# Reading a minibinder interface with a DUF411 protein

The starting design is a 63-residue minibinder that lays a long helix across its target, a DUF411 domain-containing protein from Pseudoalteromonas, and slots a strand between two of the target's strands.

Target: MITGRLQWIAHLSENNIQTKAINVNDMGTIKSQYQIKPNMRSCHTAVSADGFVFEGHVPAKHIKQFLAEQHPEKTIGLSVPAMPAGTPGMEMGDRFYKYNIEMLTHDLQQNTYKHISKYAEQF

Starting binder: QETWRERRRRNRRRFIRVLRRLKREQGVDDLGPFLNEDDDDDVIRIVIFFDDDDDDFLSSLSS

Structure prediction before any mutation:
């Protein structure tokens, strides 16, 4: 929980992303303000200075890729729902579970941004 | 429909509004680099919102 978030923040910093962590009283309000659907939520919510959402343990590689691209007008950001073992900040020995990085959008469509099938693809 | 530039500007305004509210309501400080972003640098800046109270609150009840 706290260790995972701190490790994810370190992962971002190692990839030249400047971060500020804010302890908030009501995460539900934050997630609603950014229109993050419940099935796409994770333990923390990150927002770039350009206002795009990175929900959960999104790899720094994919944050950078997303921010360098143009996206459809309904795009909010990216999500790694829950906390899959082996994501950056959730390394638990040799455990790695395949997962999807999902596109967050204003509509009801579920669009996968990237399928991560191997640990090394995150770096 | 809204252009890419207009959407980025609207998203930026929401980001600023959220941060100013948290500064006002929770006393959050050290937000200058995120409120006054320099458009000319290539630095990616990200704020992480989290809630320690689930863990801290449960810990305090167990004592």

The binder's strand, Arg45 to Phe50, pairs with the target's backbone along Gln18 to Val24 and Thr45 to Ala49. Its first helix runs from the target's Gln70 and Phe52 past Tyr34 to Asn25.

Structures and outcomes are all computed, with each substitution's effect inferred from a model's assessment of the interface rather than measured. Every trial alters the parent, the best design so far. Substituted residues are the binder's, and the partners they contact are the target's.

## Trial 1. Phe34→Asn + Asp55→Glu

Phe34 rests on the target's Gln18, Thr19 and Lys20, while Asp55 grazes Met1 and Ile2. What happens with a small amide and a longer acid?

Result: The pair is expected to reduce affinity, and the parent stays. Neither new residue keeps a steady contact. Losing the ring's cover over the target strand is the likelier cost.

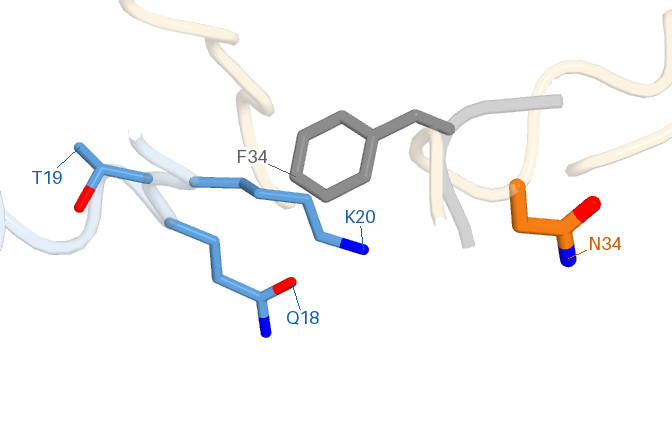
Phe34→Asn by the target's Gln18, Thr19 and Lys20, with the old side chain gray, the new one orange and target residues blue. These views use one predicted model apiece and draw its polar contacts as dashes; some don't hold up in repeat predictions, and the text doesn't count them.

## Trial 2. Trp4→Tyr + Phe15→Leu

Trp4 lies against the target's Phe52 and Gln70, and Phe15 covers Val47, Ser48 and Ala49. How do smaller side chains fare?

Result: Affinity is expected to rise, and this becomes the parent. Tyr4 contacts Gln70 and His71 and hydrogen-bonds to the backbone of Glu69 and His71; Leu15 keeps Val47 and Ala49. Those added bonds may explain the gain.

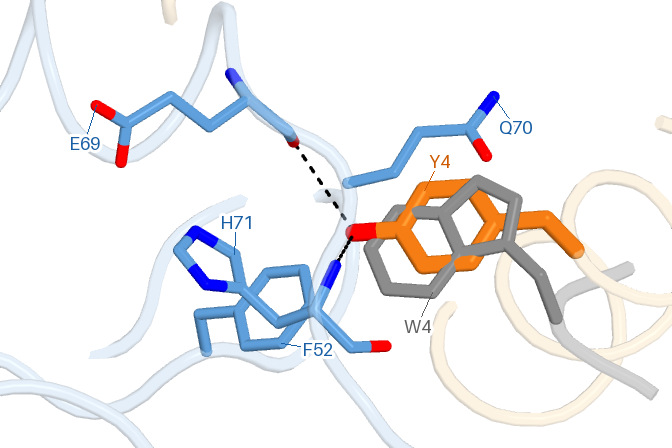
Trp4→Tyr among the target's Phe52, Glu69, Gln70 and His71.

## Trial 3. Tyr4→Glu + Arg12→Asp + Ile46→Arg

Tyr4 holds the target's Glu69 to His71 loop, Arg12 forms a salt bridge with Asp50, and Ile46 nestles among Ile17, Ala46, Ser48 and Ile63. Do new charges suit these sites?

Result: They are expected to reduce affinity sharply and are dropped. The binder shifts, Glu4 loses contact, and Asp12 meets the like-charged Asp50. Arg46 leaves the mostly nonpolar pocket, which probably cannot accommodate a charge.

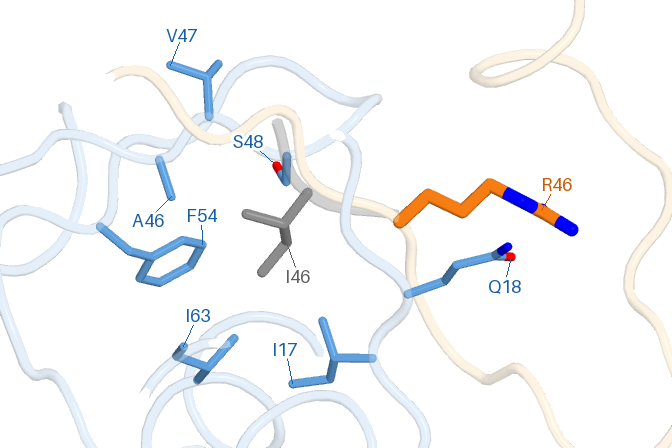
Ile46→Arg near the target's Ile17, Ala46, Ser48 and Ile63.

## Trial 4. Arg8→Gln + Leu58→Asp

Arg8 makes a salt bridge to the target's Asp50, and Leu58 leans on Ile2. How much do these contacts matter?

Result: Predicted affinity hardly moves, so the parent remains. Gln8 only brushes Asp50 and Phe52, and Asp58 has no steady partner. Both old contacts seem dispensable.

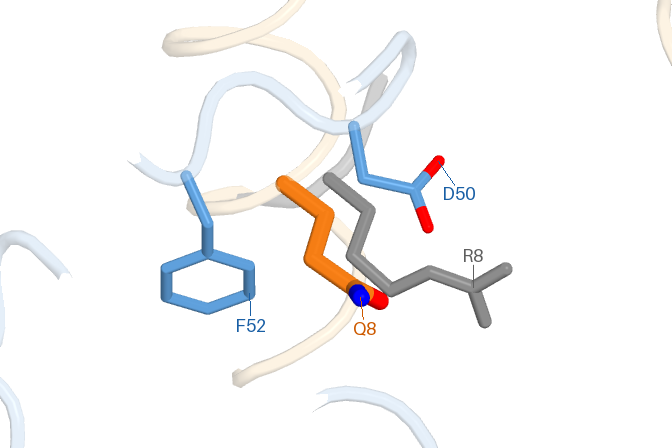
Arg8→Gln beside the target's Asp50 and Phe52.

## Trial 5. Leu15→Pro + Asp30→Asn + Ile48→Leu

Leu15 sits on the target's Val47 and Ala49, Asp30 skims Lys20, and Ile48 fits among Trp8, Ile9, Thr19, Ala21 and His44. What follows from changing all three?

Result: A large loss of affinity is expected, and the set is discarded. Leu48 keeps most neighbors and Asn30 still skims Lys20, but Pro15 moves to Gly51 and the binder's Tyr4 loses its hydrogen bonds. Proline plausibly distorts the helix.

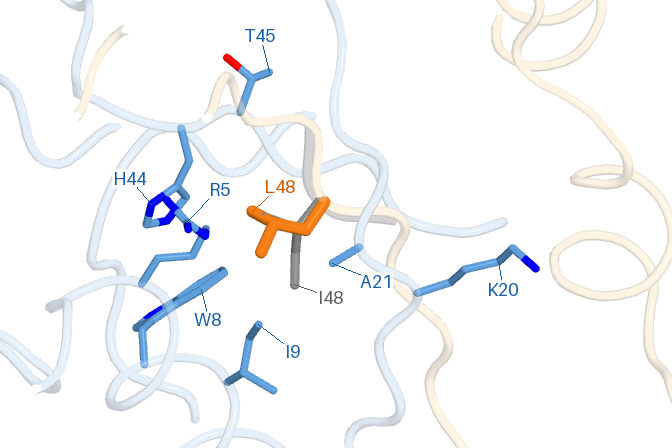
Ile48→Leu among the target's Arg5, Trp8, Ile9, Ala21 and His44.

## Trial 6. Arg14→Ala + Asp30→Glu + Phe50→Val

Arg14 bonds to the backbone of the target's Gln33 and touches Tyr34. Asp30 is near Lys20, and Phe50 spans Arg5 and Ala21 to Asn23. What does this reshaping do?

Result: Affinity is expected to hold level; the parent is kept. Ala14 and Glu30 lack steady contacts. Val50 retains Arg5 and the backbone bonds to Ile22 and Val24, which may matter more than the ring.

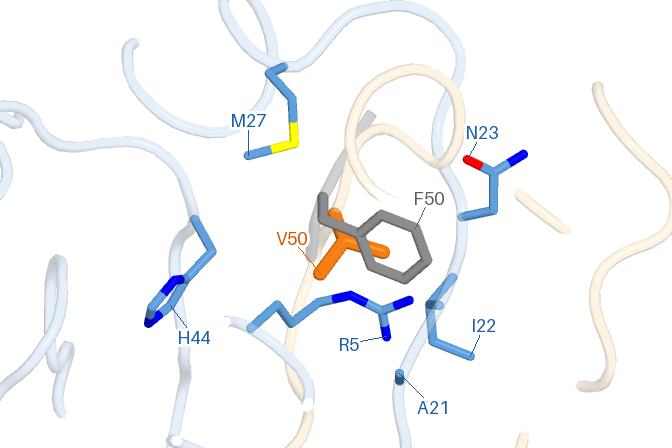
Phe50→Val by the target's Arg5, Ala21, Ile22 and Asn23.

## Trial 7. Arg7→Ile + Arg8→Lys + Asp52→Ser

Arg7 bonds along the target's His71 to Thr75, including a salt bridge with Glu73. Arg8 pairs with Asp50, and Asp52 with Arg5 while touching Asn23. What if all three pairings change?

Result: The trio is expected to enhance affinity and is carried forward. Ile7 rests on Glu73, Lys8 lies on Asp50 and Phe52, and Ser52 adds a hydrogen bond to Asn23. With three salt bridges gone, the contacts do not readily explain the gain.

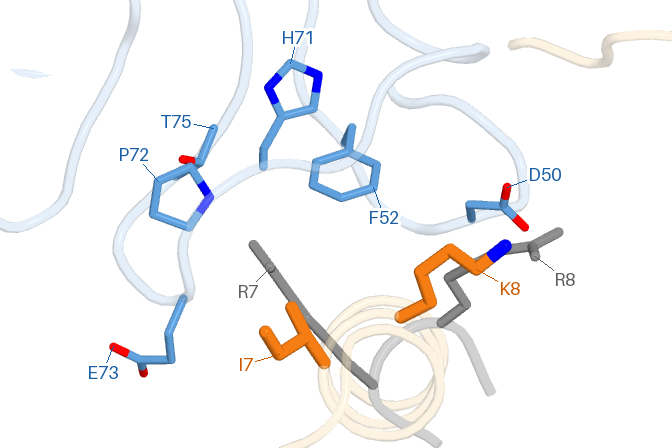
Arg7→Ile + Arg8→Lys near the target's Asp50, Phe52 and Glu73.

## Trial 8. Lys8→Arg + Arg12→Ile + Asp51→Leu

Lys8 touches the target's Asp50 and Phe52, Arg12 bonds to the Ala49 backbone, and Asp51 grazes Asn23, Val24 and Met27. How does a more hydrophobic version compare?

Result: Lower affinity is expected, leaving the parent in place. Arg8 regains its salt bridge and Leu51 reaches Asn25 and Met27. Ile12 meets Asp50 without the Ala49 bond, perhaps a poor match for this acidic turn.

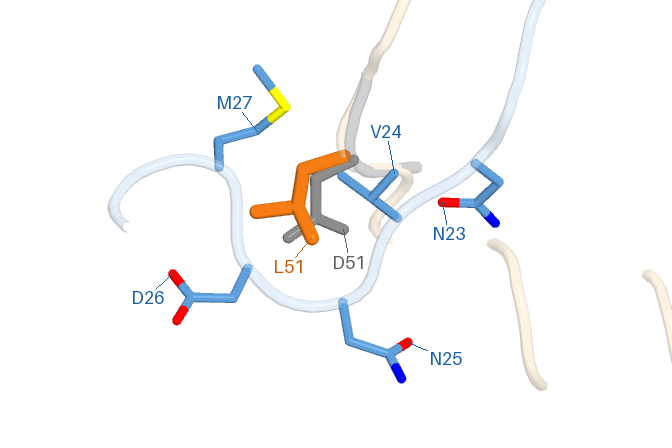
Asp51→Leu near the target's Asn23, Asn25 and Met27.

## Trial 9. Leu15→Phe + Phe49→Tyr

Leu15 contacts the target's Val47 and Ala49, while Phe49 fills a pocket of Ile22, Val24, Met27, Ile30 and Val47. What comes of enlarging both?

Result: No real change in affinity is expected, and the parent stands. Phe15 adds Ser48, and Tyr49 keeps all but Val24. Since restoring Phe15 appears harmless, Tyr4 may have driven the gain in trial 2.

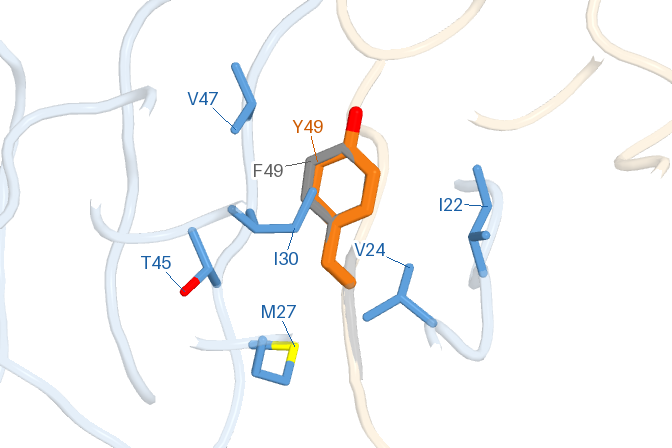
Phe49→Tyr among the target's Ile22, Met27, Ile30 and Val47.

## Trial 10. Ile44→Val + Phe49→Tyr

Ile44 touches the target's Ile17, Lys64 and Leu67, and Phe49 occupies its nonpolar pocket. How does tyrosine do there alongside a shorter residue 44?

Result: Expected affinity is about the same, so neither is adopted. Val44 gives up Lys64, and Tyr49 hydrogen-bonds to Tyr34 without evident net benefit. Either ring seems to fit.

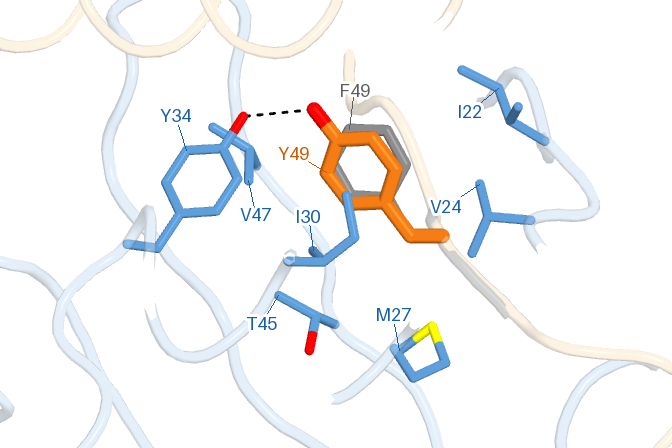
Phe49→Tyr with the target's Ile22, Ile30, Tyr34 and Val47.

## Trial 11. Gln26→Ile + Phe49→Leu

Gln26 hydrogen-bonds to the target's Asn25 and Asp26, and Phe49 reaches from Ile22 to Val47. Can aliphatic side chains do these jobs?

Result: The substitutions are expected to reduce affinity greatly and are set aside. Ile26 touches Val24 but forms no hydrogen bonds, and Leu49 misses Val24 and Val47. Lost polar anchoring, an underfilled pocket or both could be responsible.

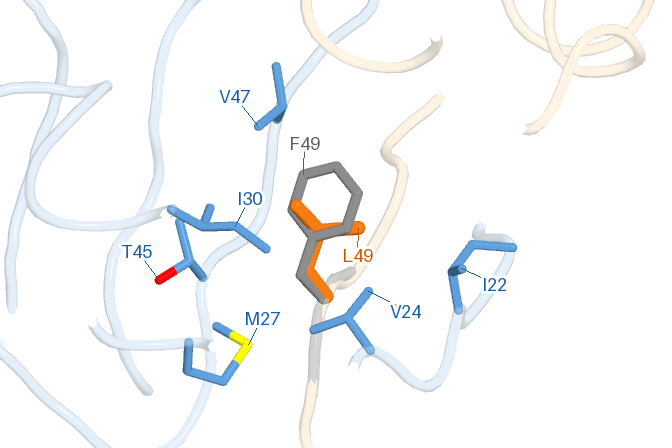
Phe49→Leu among the target's Ile22, Val24, Met27 and Val47.

## Trial 12. Asn11→Gly + Ser63→Gln

Asn11 presses on the target's Gly51, and the terminal Ser63 has no steady partner. What happens when one loses its side chain and the other grows?

Result: This is expected to enhance affinity, giving a new parent. Gly11 only brushes Asp50 and Gly51, and Gln63 stays free. The binder's Arg12 now bonds to Asp50 through both backbone and side chain, so removing bulk may let the helix settle.

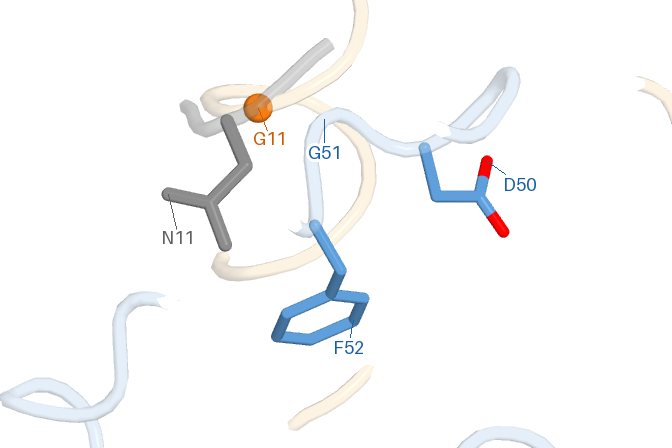
Asn11→Gly facing the target's Asp50, Gly51 and Phe52.

## Trial 13. Arg12→Ser + Ile46→Tyr + Asp51→Phe

Arg12 grips the target's Asp50, Ile46 sits between Ile17 and Ile63, and Asp51 skims Asn23 to Met27. What do a serine and two rings bring?

Result: Predicted affinity falls steeply, and the parent is retained. Ser12 loses the salt bridge, Tyr46 moves out to Gln18 and Ala49, and Phe51 takes over the contacts of the binder's Phe50. The strand apparently slips one residue, perhaps because tyrosine is too large for the pocket.

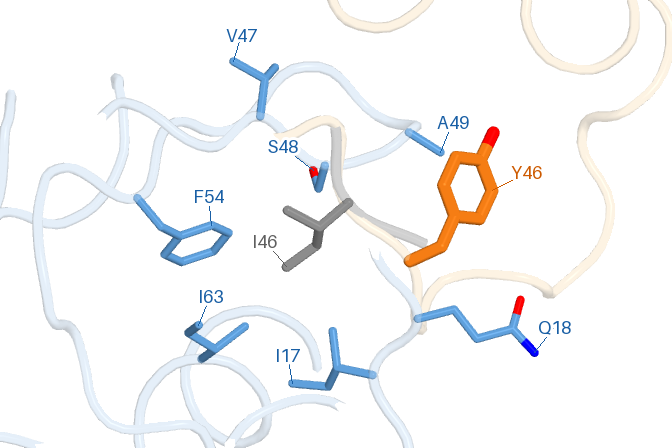
Ile46→Tyr near the target's Ile17, Gln18, Ala49 and Ile63.

## Trial 14. Leu35→Ala + Asp51→Pro

Leu35 leans on the target's Ala49, and Asp51 lightly touches Asn23 to Met27. What is the effect of trimming one and stiffening the other?

Result: The pair is expected to reduce affinity and is not kept. Ala35 loses contact. Pro51 reaches Met27 and Cys43, but the binder's Phe50 leaves Ile22 and Asn23, suggesting a disturbed strand end.

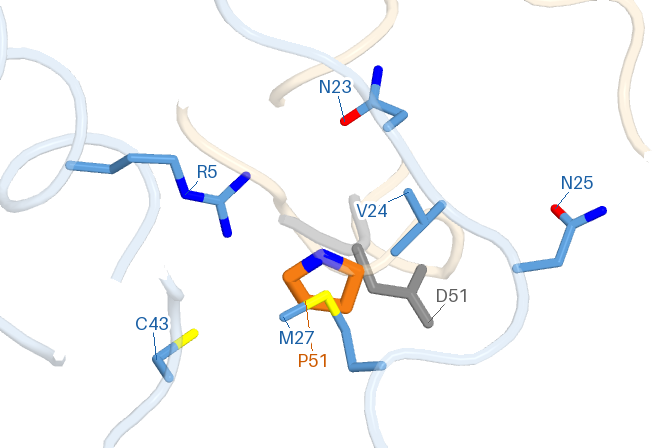
Asp51→Pro by the target's Asn23, Met27 and Cys43.

## Trial 15. Asp56→Glu + Ser60→Ala

Both residues lie in the binder's last helix, without steady target contacts. Does changing them register?

Result: Affinity is expected to be essentially unchanged, as is fitting for Glu56 and Ala60, which also lack partners. The parent stays.

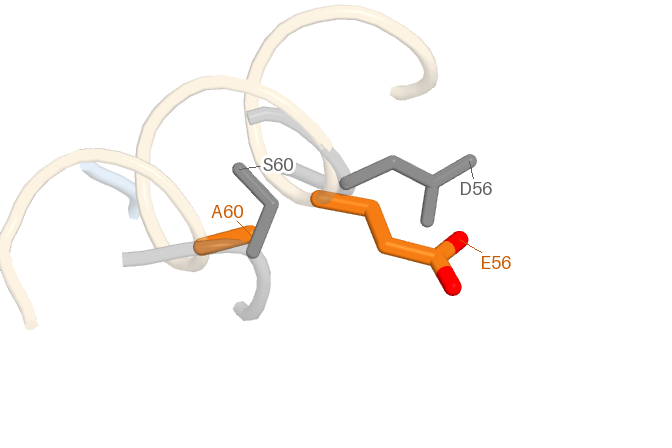
Asp56→Glu + Ser60→Ala, with no target residue near enough to draw.

## Trial 16. Tyr4→Trp + Phe34→Tyr + Ser52→Arg

Tyr4 touches the target's Phe52, Gln70 and His71 and bonds to the Glu69 backbone. Phe34 covers Gln18 to Lys20, and Ser52 bonds to Asn23. How do larger residues fare?

Result: Reduced affinity is expected, so the parent remains. Tyr34 bonds to Gln18 and Thr19, and Arg52 to Asn23, Val24 and Asn25. Trp4 keeps the packing but lacks the Glu69 bond, a possible cause consistent with trial 2.

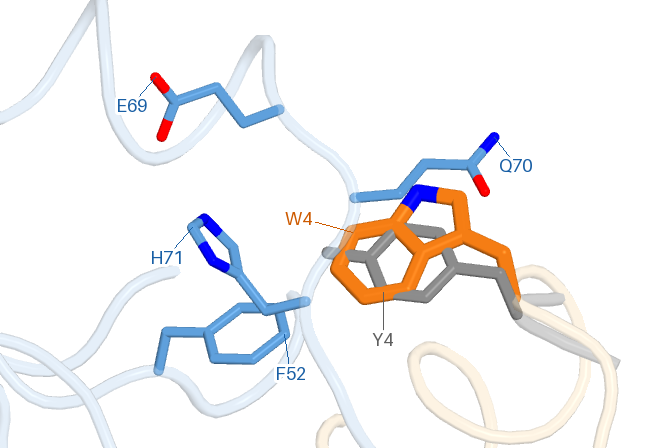
Tyr4→Trp among the target's Phe52, Glu69, Gln70 and His71.

## Trial 17. Arg45→His + Phe49→Asn

Arg45 pairs with the backbone of the target's Ala49, and Phe49 sits among Ile22, Met27, Ile30 and Val47. What do histidine and asparagine make of these places?

Result: Affinity is expected to drop heavily, and both are rejected. The binder shifts, with His45 pairing with Val47 and Asn49 moving toward Arg5 and Asn25. A small polar residue probably cannot anchor the strand in this pocket.

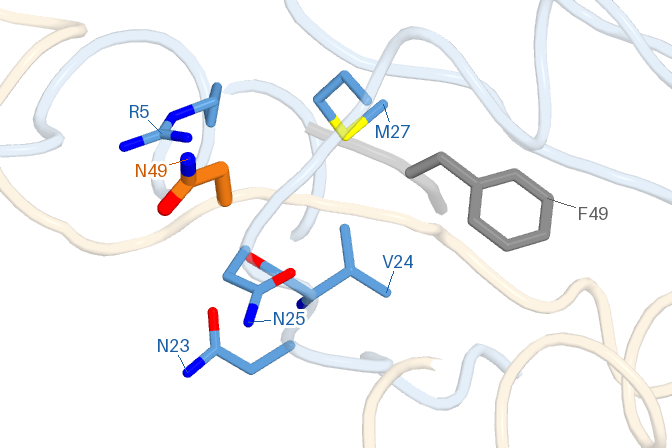
Phe49→Asn near the target's Arg5, Val24, Asn25 and Met27, with the old binder laid onto the new pose.

## Trial 18. Ile44→Pro + Ser60→Ala

Ile44 contacts the target's Ile17, Lys64 and Leu67 and bonds to the Gln18 backbone; Ser60 has no partner. How does proline behave just before the strand?

Result: The expected effect on affinity is negligible, and the parent holds. Pro44 loses only Lys64, and Ala60 stays free. This loop position seems to accept proline's restricted backbone.

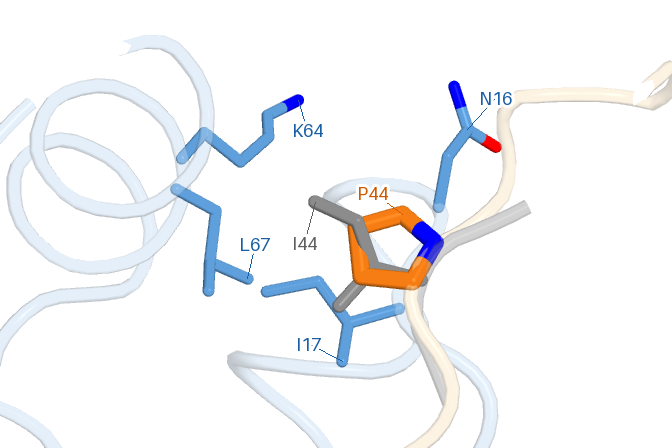
Ile44→Pro beside the target's Ile17, Lys64 and Leu67.

## Trial 19. Ile44→Pro + Asp56→Glu

Ile44 again starts on the target's Ile17, Lys64 and Leu67, while Asp56 has no steady contact. What does this combination do?

Result: Predicted affinity stays level, and the parent is kept. Pro44 retains Ile17, Leu67 and the Gln18 bond, which apparently suffice, and Glu56 remains unengaged.

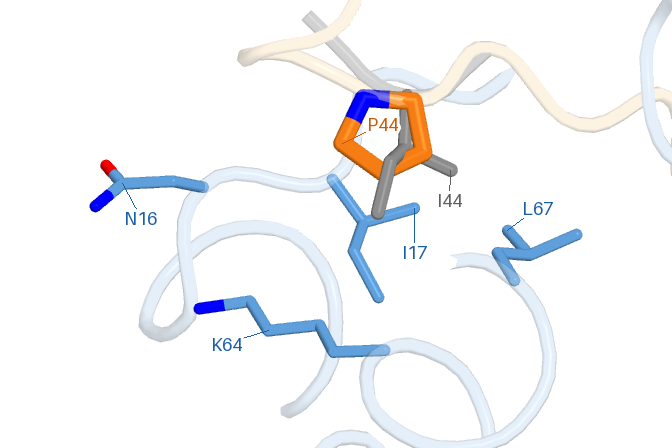
Ile44→Pro near the target's Asn16, Ile17, Lys64 and Leu67.

## What this target wants

The best design comes from trial 12 and carries Trp4→Tyr + Arg7→Ile + Arg8→Lys + Asn11→Gly + Phe15→Leu + Asp52→Ser + Ser63→Gln. Its interface is confidently modelled, and its affinity is expected to be far higher than the starting design's.

Final binder: QETYREIKRRGRRRLIRVLRRLKREQGVDDLGPFLNEDDDDDVIRIVIFFDSDDDDFLSSLSQ

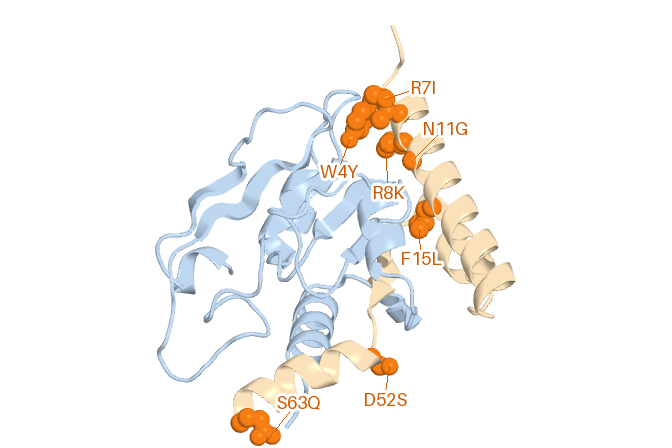
The final complex, with the target pale blue, the binder pale orange and side chains that differ from the start as orange spheres.

Because substitutions came in groups, single-position preferences are inferences. The predictions favor a binder strand held in register between the target's strands, with isoleucine at 46 against the target's Ile17 and Ile63, and phenylalanine or tyrosine at 49 against Ile22, Met27, Ile30 and Val47. The binder's Ile48 stays nonpolar against the target's Trp8 and Ile9, while position 44 accepts valine or proline and 50 accepts valine.

Elsewhere on the binder, they favor Tyr4 bonding to the target's Glu69 backbone, Gly11 with Arg12 at the target's Asp50, and leucine or phenylalanine at 15. Gln26 is best kept for the target's Asn25 and Asp26, and Phe34 for covering Gln18 to Lys20. Salt bridges from binder positions 7, 8 and 52 appear optional.

The predictions disfavor designs with a charged or bulky residue at 46, a smaller one at 49, proline within the long helix, a replacement for Arg12, or a nonpolar residue in place of Asp51.